# Nanobody substitutions against a uroporphyrinogen decarboxylase domain

The target is a uroporphyrinogen decarboxylase (URO-D) domain-containing protein from Chloroflexota.

Target sequence: MISPTIFENFVAPYDADLIAAAHEAGQRIVYHTCGGMMPILETIAAMQPDAMETFTPKAMGGDVRLAEAKRRIGDKVCMIGSFDQFHNFMNCSEADTRAAVRRAFADAGEGGGFILSPSDHFFDADPTLIAAFADEARACVYN

Starting nanobody, numbered sequentially along the chain: QVQLQESGGGLVQAGGSLRLSCAASGNIRSIKIMGWYRQAPGKEREFVAAINNKGLTFYADSVKGRFTISRDNAKNTVYLQMNSLKPEDTAVYYCASFGRFYWGQGTQVTVSS

Predicted complex (target, then binder):
């Protein structure tokens, strides 16, 4: 996990330039980070990517508290991710999967600008749980 | 090729106000975002506030409602108005620019209880 100081000194300067260059070229850009996001949320948002990902929750080894992240930067950037597919696409009930979807939308859905997505790649998943995820997500509406 | 000079730090009582300034000079056309970070002894440097070249502002949750960042484009200067100061705001405050990443030398803010 990268410290805020290392991120600020060695990563952010180059990423801010890349984001600016992409926008000068008429492109949209999604900013990906695979580590602890909570200490650097505002630094990333200030670089003005069009979206940020993946907002990995603690249960999958991240540090993200989704409702707090939404409150801090959700009005500044689109948020993509947050879904714990490891625990909710296998070895659980369909009701468990649907509850996890509803919880994610309760945490981050208000005001829009949230795209629910798995937080990482996955190779094993129960197709019925993936279908439940999609079905439940379609029933969640932004206010 | 960019220099950032901070000013305005000092000692203030809790509840008081200070205004920090950061003047940019040199090849400033590469600067997209200017902002403030702070570092208390023994802690990691943390984000405080930023403003981009379109005037959009960003604040750490701990300072929202108390601090205001603003920019004077004619003077290439960014300001941080700090109101309702608390002892936990005590830190060295650093001006920073993004794009070509530069830091000021820092200015001490001490808030006594």
């Amino acid at each position: 996990m990268i410290s805020p100081t290392i991120f600020e000194n060695f990563v952010a300067p180059y990423d801010a330039d890349l984001i600016a260059a992409a926008h000068e070229a008429g492109q949209r850009i999604v900013y990906h980070t695979c580590g602890g996001m909570m200490p650097i949320l505002e630094t990333i948002a200030a670089m003005q990517p069009d979206a940020m990902e993946t907002f990995t929750p603690k249960a999958m080894g991240g540090d993200v508290r989704l409702a707090e992240a939404k409150r801090r930067i959700g009005d500044k950037v689109c948020m993509i991710g947050s879904f714990d597919q490891f625990h909710n696409f296998m070895n659980c009930s369909e009701a468990d999967t649907r509850a996890a979807v509803r919880r994610a939308f309760a945490d981050a859905g208000e005001g829009g600008g949230f795209i629910l997505s798995p937080s990482d790649h996955f190779f094993d998943a129960d197709p019925t749980l993936i279908a439940a995820f999609a079905d439940e997500a379609r029933a969640c509406v932004y206010n | 090729q960019v220099q950032l000079q901070e000013s305005g730090g000092g000692l203030v009582q809790a509840g008081g106000s200070l205004r920090l300034s950061c003047a940019a000079s040199g090849n400033i056309r590469s600067i997209k975002i200017m902002g403030w970070y702070r570092q208390a002894p023994g802690k990691e440097r943390e984000f405080v506030a930023a403003i981009n070249n379109k005037g959009l502002t960003f604040y750490a949750d701990s300072v929202k409602g108390r601090f205001t960042i603003s920019r004077d484009n004619a003077k290439n200067t960014v300001y941080l108005q700090m109101n309702s100061l608390k002892p936990e705001d005590t830190a060295v405050y650093y001006c920073a620019s993004f794009g070509r990443f530069y830091w000021g030398q820092g200015t001490q803010v001490t808030v006594s209880s």

Every structure and binding effect described here is computed rather than measured.

## Side chains across the three CDRs

### Step 1

Problem: Is binding tighter or looser after Phe58Leu/Phe101Leu?

Solution: Looser, by prediction, so the starting nanobody remains the parent sequence. In CDR2, Phe58 lies against target Ala45, Ala46, Gln48 and Lys76; in CDR3, Phe101 meets target Glu8 and Pro13. The variant cannot be placed reliably, and either lost ring could be responsible.

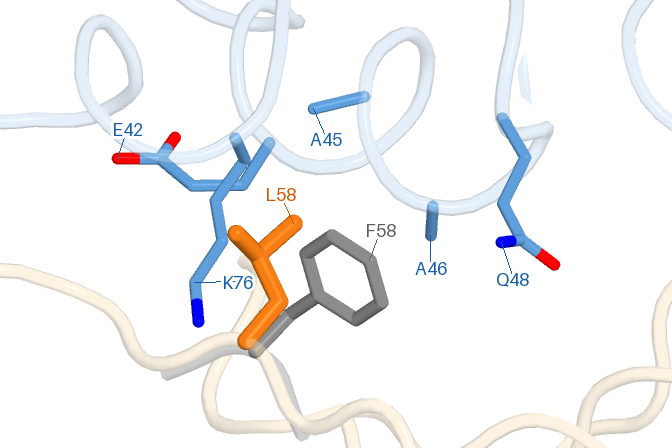
Phe58Leu near target Ala45, Ala46, Gln48 and Lys76, with the old side chain gray, the new one orange and target residues blue. Each close-up shows one of several predicted models, with close polar atoms joined by dashes; the description keeps to bonds found in a majority of the models.

### Step 2

Problem: Is there any binding benefit from Leu56Phe/Phe98Asn?

Solution: None; the pair is a predicted liability and is dropped. CDR2's Leu56 only grazes target Gln48 and Lys76, while CDR3's Phe98 rests on target Thr43. Small, polar asparagine may replace that ring poorly, but no dependable complex emerges to show it.

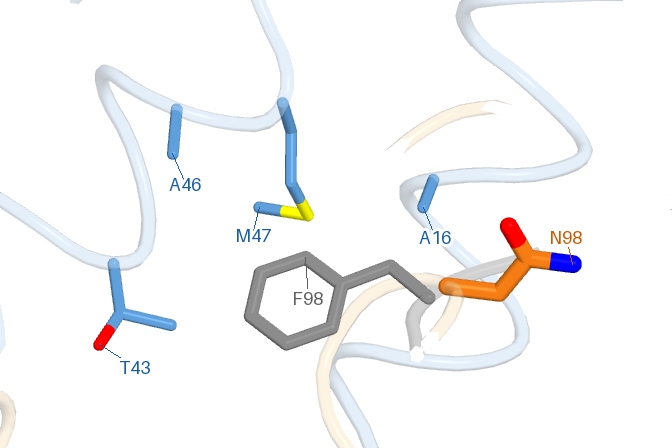
Phe98Asn overlaid on the earlier pose, near target Thr43, Ala46 and Met47.

### Step 3

Problem: Does the Tyr59Arg variant retain less affinity than the parent sequence?

Solution: No, predicted affinity is about the same, and the parent stays. Either side chain at this CDR2 position merely brushes target Glu42, so the added positive charge gains no salt bridge.

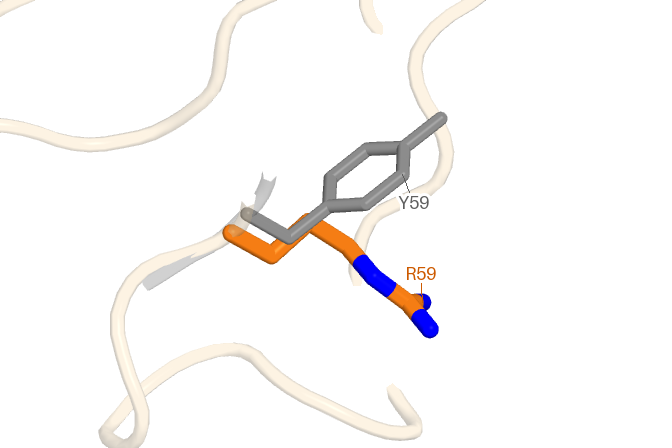
Tyr59Arg, with no target residue close enough to be drawn.

### Step 4

Problem: Which binds more tightly, the Ile33Glu/Tyr59His variant or the parent sequence?

Solution: The parent is predicted to, and is kept. The variant's placement is uncertain. Tyr59 hardly reaches the target, whereas CDR1's Ile33 leans on target Met47, making a charge beside that nonpolar side chain the likelier culprit.

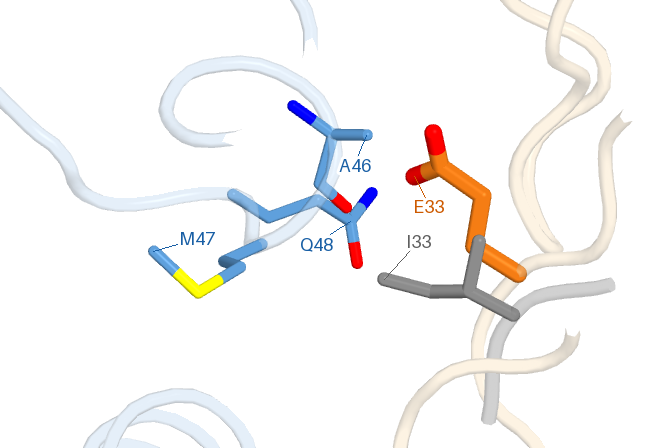
Ile33Glu near target Ala46, Met47 and Gln48.

### Step 5

Problem: Does Phe101Ile leave binding intact?

Solution: No, it impairs predicted binding and is discarded. Phe101 covers target Glu8 and Pro13, and with isoleucine the model finds no convincing arrangement. Hydrophobicity alone is apparently insufficient here.

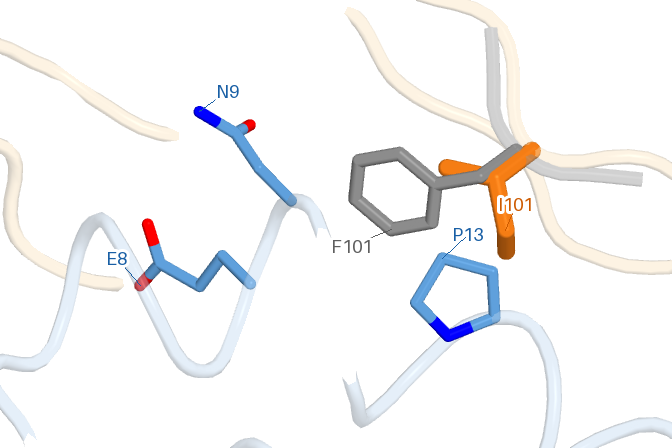
Phe101Ile overlaid on the earlier pose, near target Glu8, Asn9 and Pro13.

### Step 6

Problem: What is the likely effect of Ile33Val/Phe98Tyr?

Solution: Likely no real change in predicted binding, so neither is adopted. Val33 meets target Ala46 instead of Met47, while Tyr98 keeps target Thr43 and adds Met47. These conservative swaps seem to redistribute the nonpolar contact.

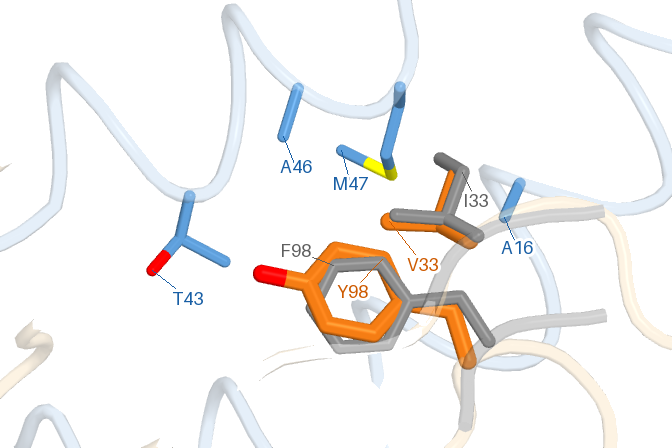
Ile33Val/Phe98Tyr near target Ala16, Thr43, Ala46 and Met47.

## CDR2 and the end of CDR3

### Step 7

Problem: Is binding tighter or looser after Gly55Asp/Leu56Met?

Solution: Tighter, by prediction, and this variant becomes the parent sequence. Neither residue at CDR2 position 55 holds a lasting target contact. Met56, however, settles against target Gln48, which leucine only skimmed. Its longer, flexible chain may explain the gain, though Asp55 could contribute indirectly.

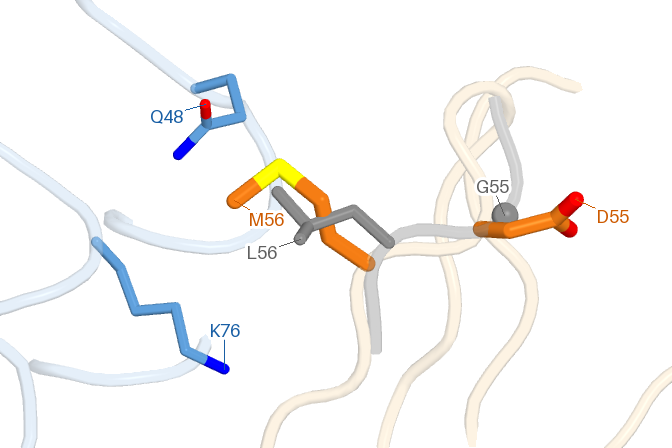
Gly55Asp/Leu56Met near target Gln48 and Lys76.

### Step 8

Problem: Does Phe58Trp/Arg100Thr bring any binding benefit?

Solution: No, it is a computed liability and is set aside. CDR3's Arg100 scarcely reaches target Asp17, while Phe58 sits against target Ala45, Ala46 and Lys76. Tryptophan may be too bulky there, although the variant yields no trustworthy structure to check.

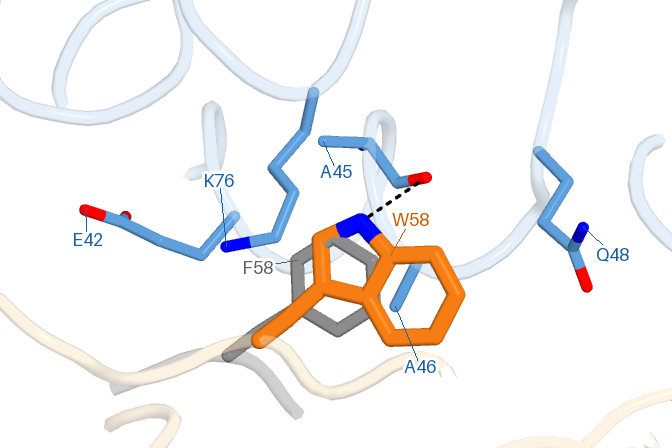
Phe58Trp near target Ala45, Ala46 and Lys76.

### Step 9

Problem: Does the Phe101Pro variant retain less affinity than the parent sequence?

Solution: No, it is predicted to hold more, and becomes the parent. Pro101 gives up target Glu8, keeps Pro13 and adds Tyr14. Elsewhere, binder Lys32 gains a salt bridge to target Asp17, binder Asn52 hydrogen-bonds to the target's Ala46 backbone, and binder Phe98 reaches target Ala12. Proline restricts the backbone, so it may shape CDR3 in a way isoleucine cannot.

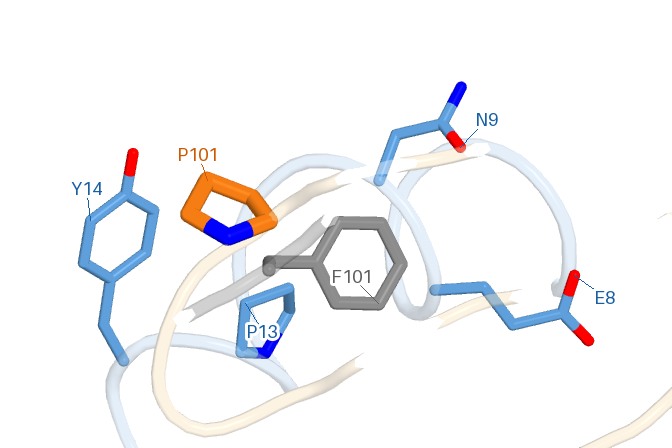
Phe101Pro near target Glu8, Pro13 and Tyr14.

## The surface around target Ala46

### Step 10

Problem: Which binds more tightly, the Phe58Asp/Arg100Asn variant or the parent sequence?

Solution: The parent, by a wide predicted margin, so it stays. The variant has no reliable docking position. Arg100 only brushes target Pro13, so suspicion falls on replacing the Phe58 ring with a carboxylate beside the target's nonpolar Ala45 and Ala46.

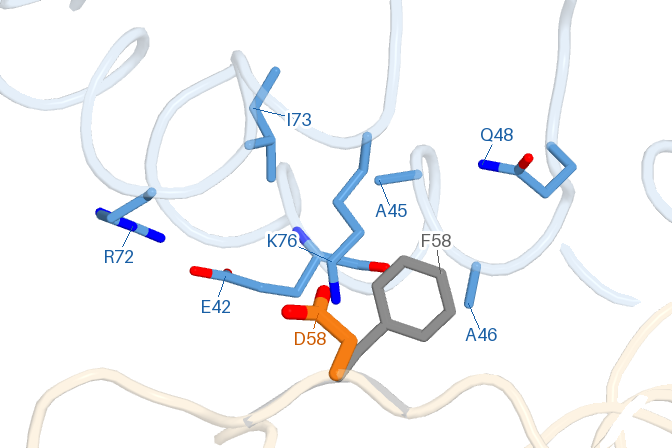
Phe58Asp overlaid on the earlier pose, near target Ala45, Ala46 and Lys76.

### Step 11

Problem: Does Phe58Ile leave binding intact?

Solution: No, it severely impairs predicted binding and is rejected. No credible complex emerges. Isoleucine is nonpolar but branched, and probably cannot reproduce the flat face that Phe58 presents to target Ala45, Ala46 and Lys76.

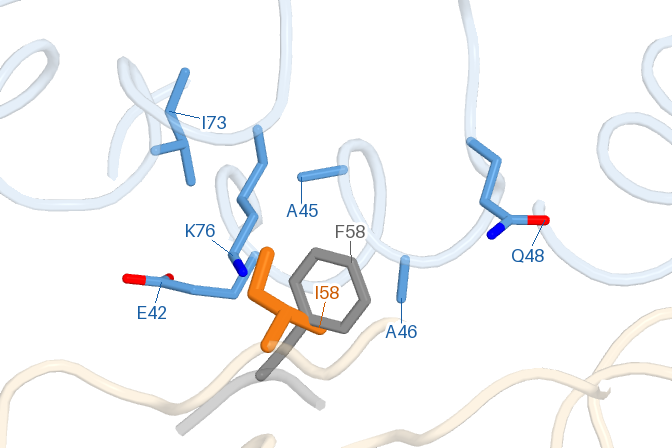
Phe58Ile near target Ala45, Ala46 and Lys76.

### Step 12

Problem: What is the likely effect of Asn52Ser/Phe58Val?

Solution: Likely a large loss in predicted binding, so the parent stands. Both CDR2 side chains shrink: serine may miss Asn52's hydrogen bond to the target's Ala46 backbone, and valine offers less surface than Phe58. The variant cannot be positioned with confidence, and the two effects are inseparable.

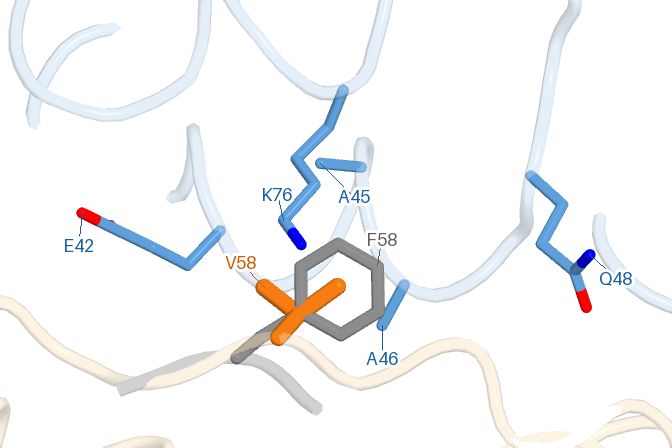
Phe58Val near target Ala45, Ala46 and Lys76.

### Step 13

Problem: Is binding tighter or looser after Met56Pro/Phe98Ile?

Solution: Far looser in the model, and neither is kept. Pro56 loses target Gln48. Where Phe98 covers target Ala12, Pro13 and Thr43, Ile98 only skims Thr43, Ala46 and Met47. In CDR1, Lys32 leaves target Asp17 and Ala20, and Ile33 leaves target Met47. New contacts from binder Glu44 to target Pro4 and binder Asn52 to target Gln48 apparently fail to compensate.

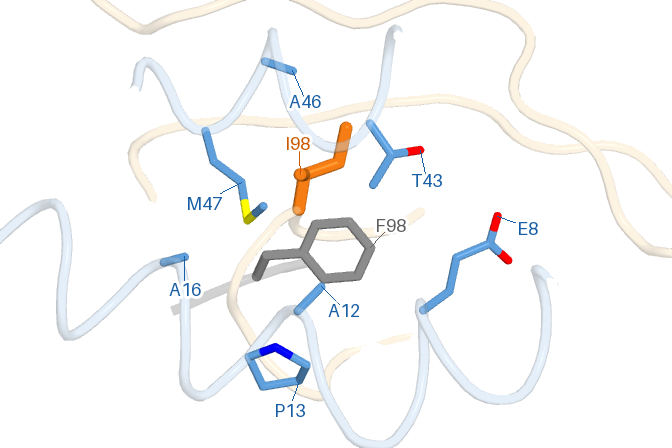
Phe98Ile near target Ala12, Pro13, Thr43, Ala46 and Met47.

### Step 14

Problem: Is there any binding benefit from Phe58Leu?

Solution: None; it is a major predicted liability and is dropped. The ring's contacts with target Ala45, Ala46 and Lys76 give way to an unresolved placement. This substitution alone could therefore account for step 1, although the parent has since changed.

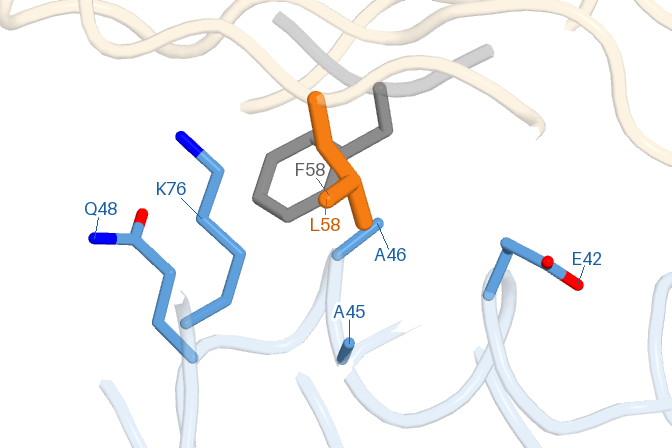
Phe58Leu near target Ala45, Ala46 and Lys76.

## The helices bearing target Pro13 and Ala46

### Step 15

Problem: Does the Lys32Val/Arg100Val variant retain less affinity than the parent sequence?

Solution: No, its computed affinity is higher, and it becomes the parent. CDR1's Val32 rests on target Ala16, replacing lysine's salt bridge to Asp17 and contact with Ala20. Val100, like arginine, only grazes target Pro13. An exposed salt bridge can be worth less than a snug nonpolar contact, but neither substitution can be credited alone.

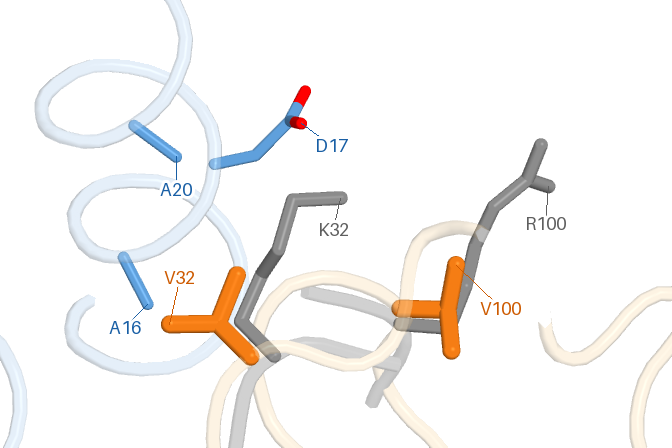
Lys32Val/Arg100Val near target Ala16, Asp17 and Ala20.

### Step 16

Problem: Which binds more tightly, the Phe98Asp/Gly99Asn variant or the parent sequence?

Solution: The parent, by far in the prediction, and it is retained. Asp98 trades target Ala12, Pro13 and Thr43 for Ala16 and sits near target Asp17, where like charges probably repel. Asn99 lacks glycine's backbone hydrogen bond to target Pro13 and merely brushes Asp17. Binder Phe58 adds target Glu42, but Pro101 leaves target Pro13, and framework Arg45 loses target Glu8 and Asn9.

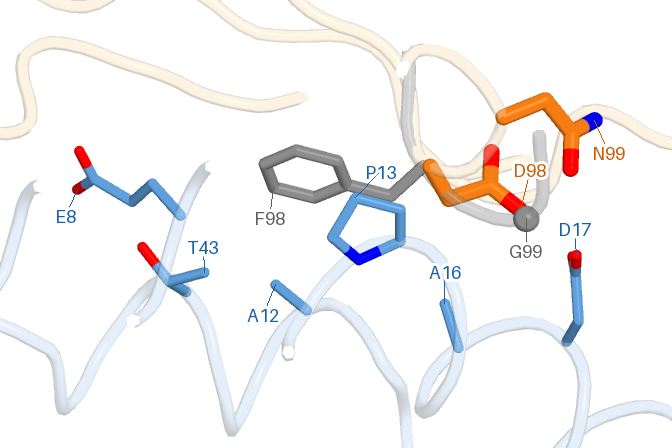
Phe98Asp/Gly99Asn near target Ala12, Pro13, Ala16, Asp17 and Thr43.

### Step 17

Problem: Does Ile33Leu/Phe58Ile leave binding intact?

Solution: No, predicted binding falls sharply, and the pair is discarded. Leu33 keeps target Ala46 but loses Met47. Ile58 touches target Glu42 and Ala46, abandoning Ala45 and Lys76. Binder Met56 gains target Ala46, and like-charge pairings disappear (binder Asp61 with target Glu68, binder Lys64 with target Arg71), yet the lost packing seems to matter more.

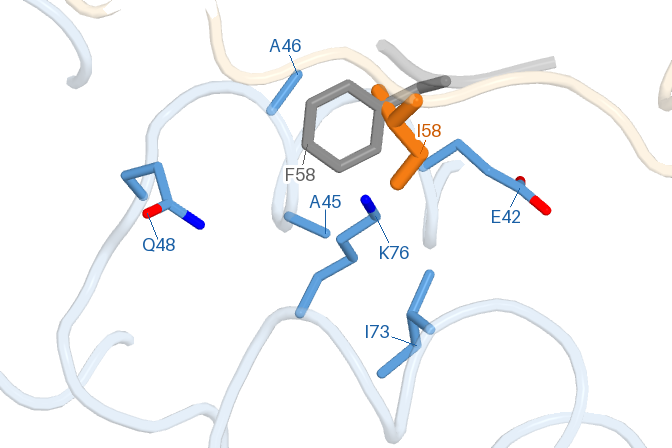
Phe58Ile near target Glu42, Ala45, Ala46 and Lys76.

### Step 18

Problem: What is the likely effect of Phe58His/Gly99Asp?

Solution: Likely a steep loss in predicted binding, so the parent is unchanged. Histidine offers target Ala45 and Ala46 a smaller, more polar ring, and aspartate may disturb Gly99's backbone hydrogen bond to target Pro13. Without a dependable structure, either remains plausible.

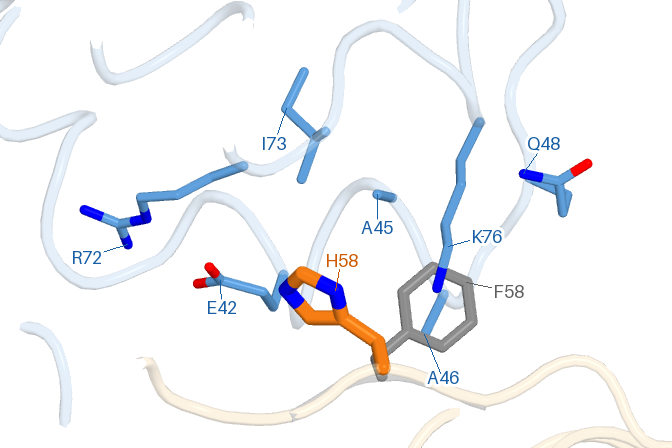
Phe58His overlaid on the earlier pose, near target Ala45, Ala46 and Lys76.

## The complete interface

The best design comes from step 15 and carries Lys32Val/Gly55Asp/Leu56Met/Arg100Val/Phe101Pro. It is predicted to bind far better than the start, with moderate confidence in the modelled interface.

Final sequence: QVQLQESGGGLVQAGGSLRLSCAASGNIRSIVIMGWYRQAPGKEREFVAAINNKDMTFYADSVKGRFTISRDNAKNTVYLQMNSLKPEDTAVYYCASFGVPYWGQGTQVTVSS

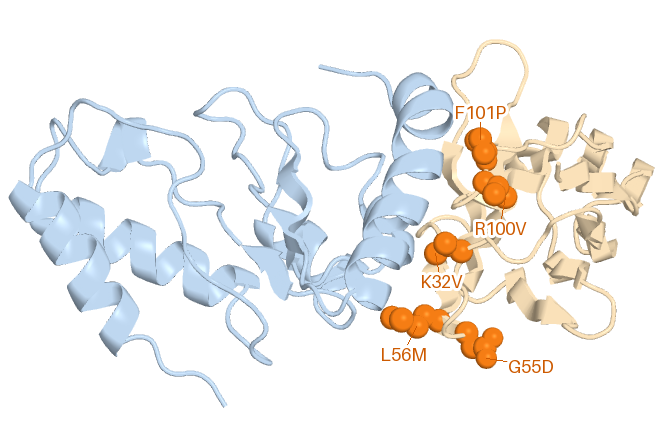
The final complex, with the target pale blue, the binder pale orange and side chains that differ from the start as orange spheres.

The predictions favor phenylalanine at binder position 58, against target Ala45, Ala46 and Lys76. Every variant replacing it fares worse, including those with leucine or isoleucine alone. In CDR3, they favor proline at 101 beside target Pro13 and Tyr14. An aromatic ring at 98 and glycine at 99 also look preferable, though both positions change only in paired substitutions.

With the same caveat, they favor valine at 32 against target Ala16, a branched nonpolar residue at 33 near target Ala46 and Met47, and methionine at 56 against target Gln48. Binder Asn52 and Thr57 supply hydrogen bonds, while framework Tyr37, Arg45, Phe47, Asp61 and Trp103 make contacts whose importance is untested. Position 59 tolerates arginine.

The predictions argue against isoleucine at 101, charge on the nonpolar surface facing positions 33 and 58, an acid at 98 near target Asp17, and treating aliphatic side chains as substitutes for the rings at 58 and 98.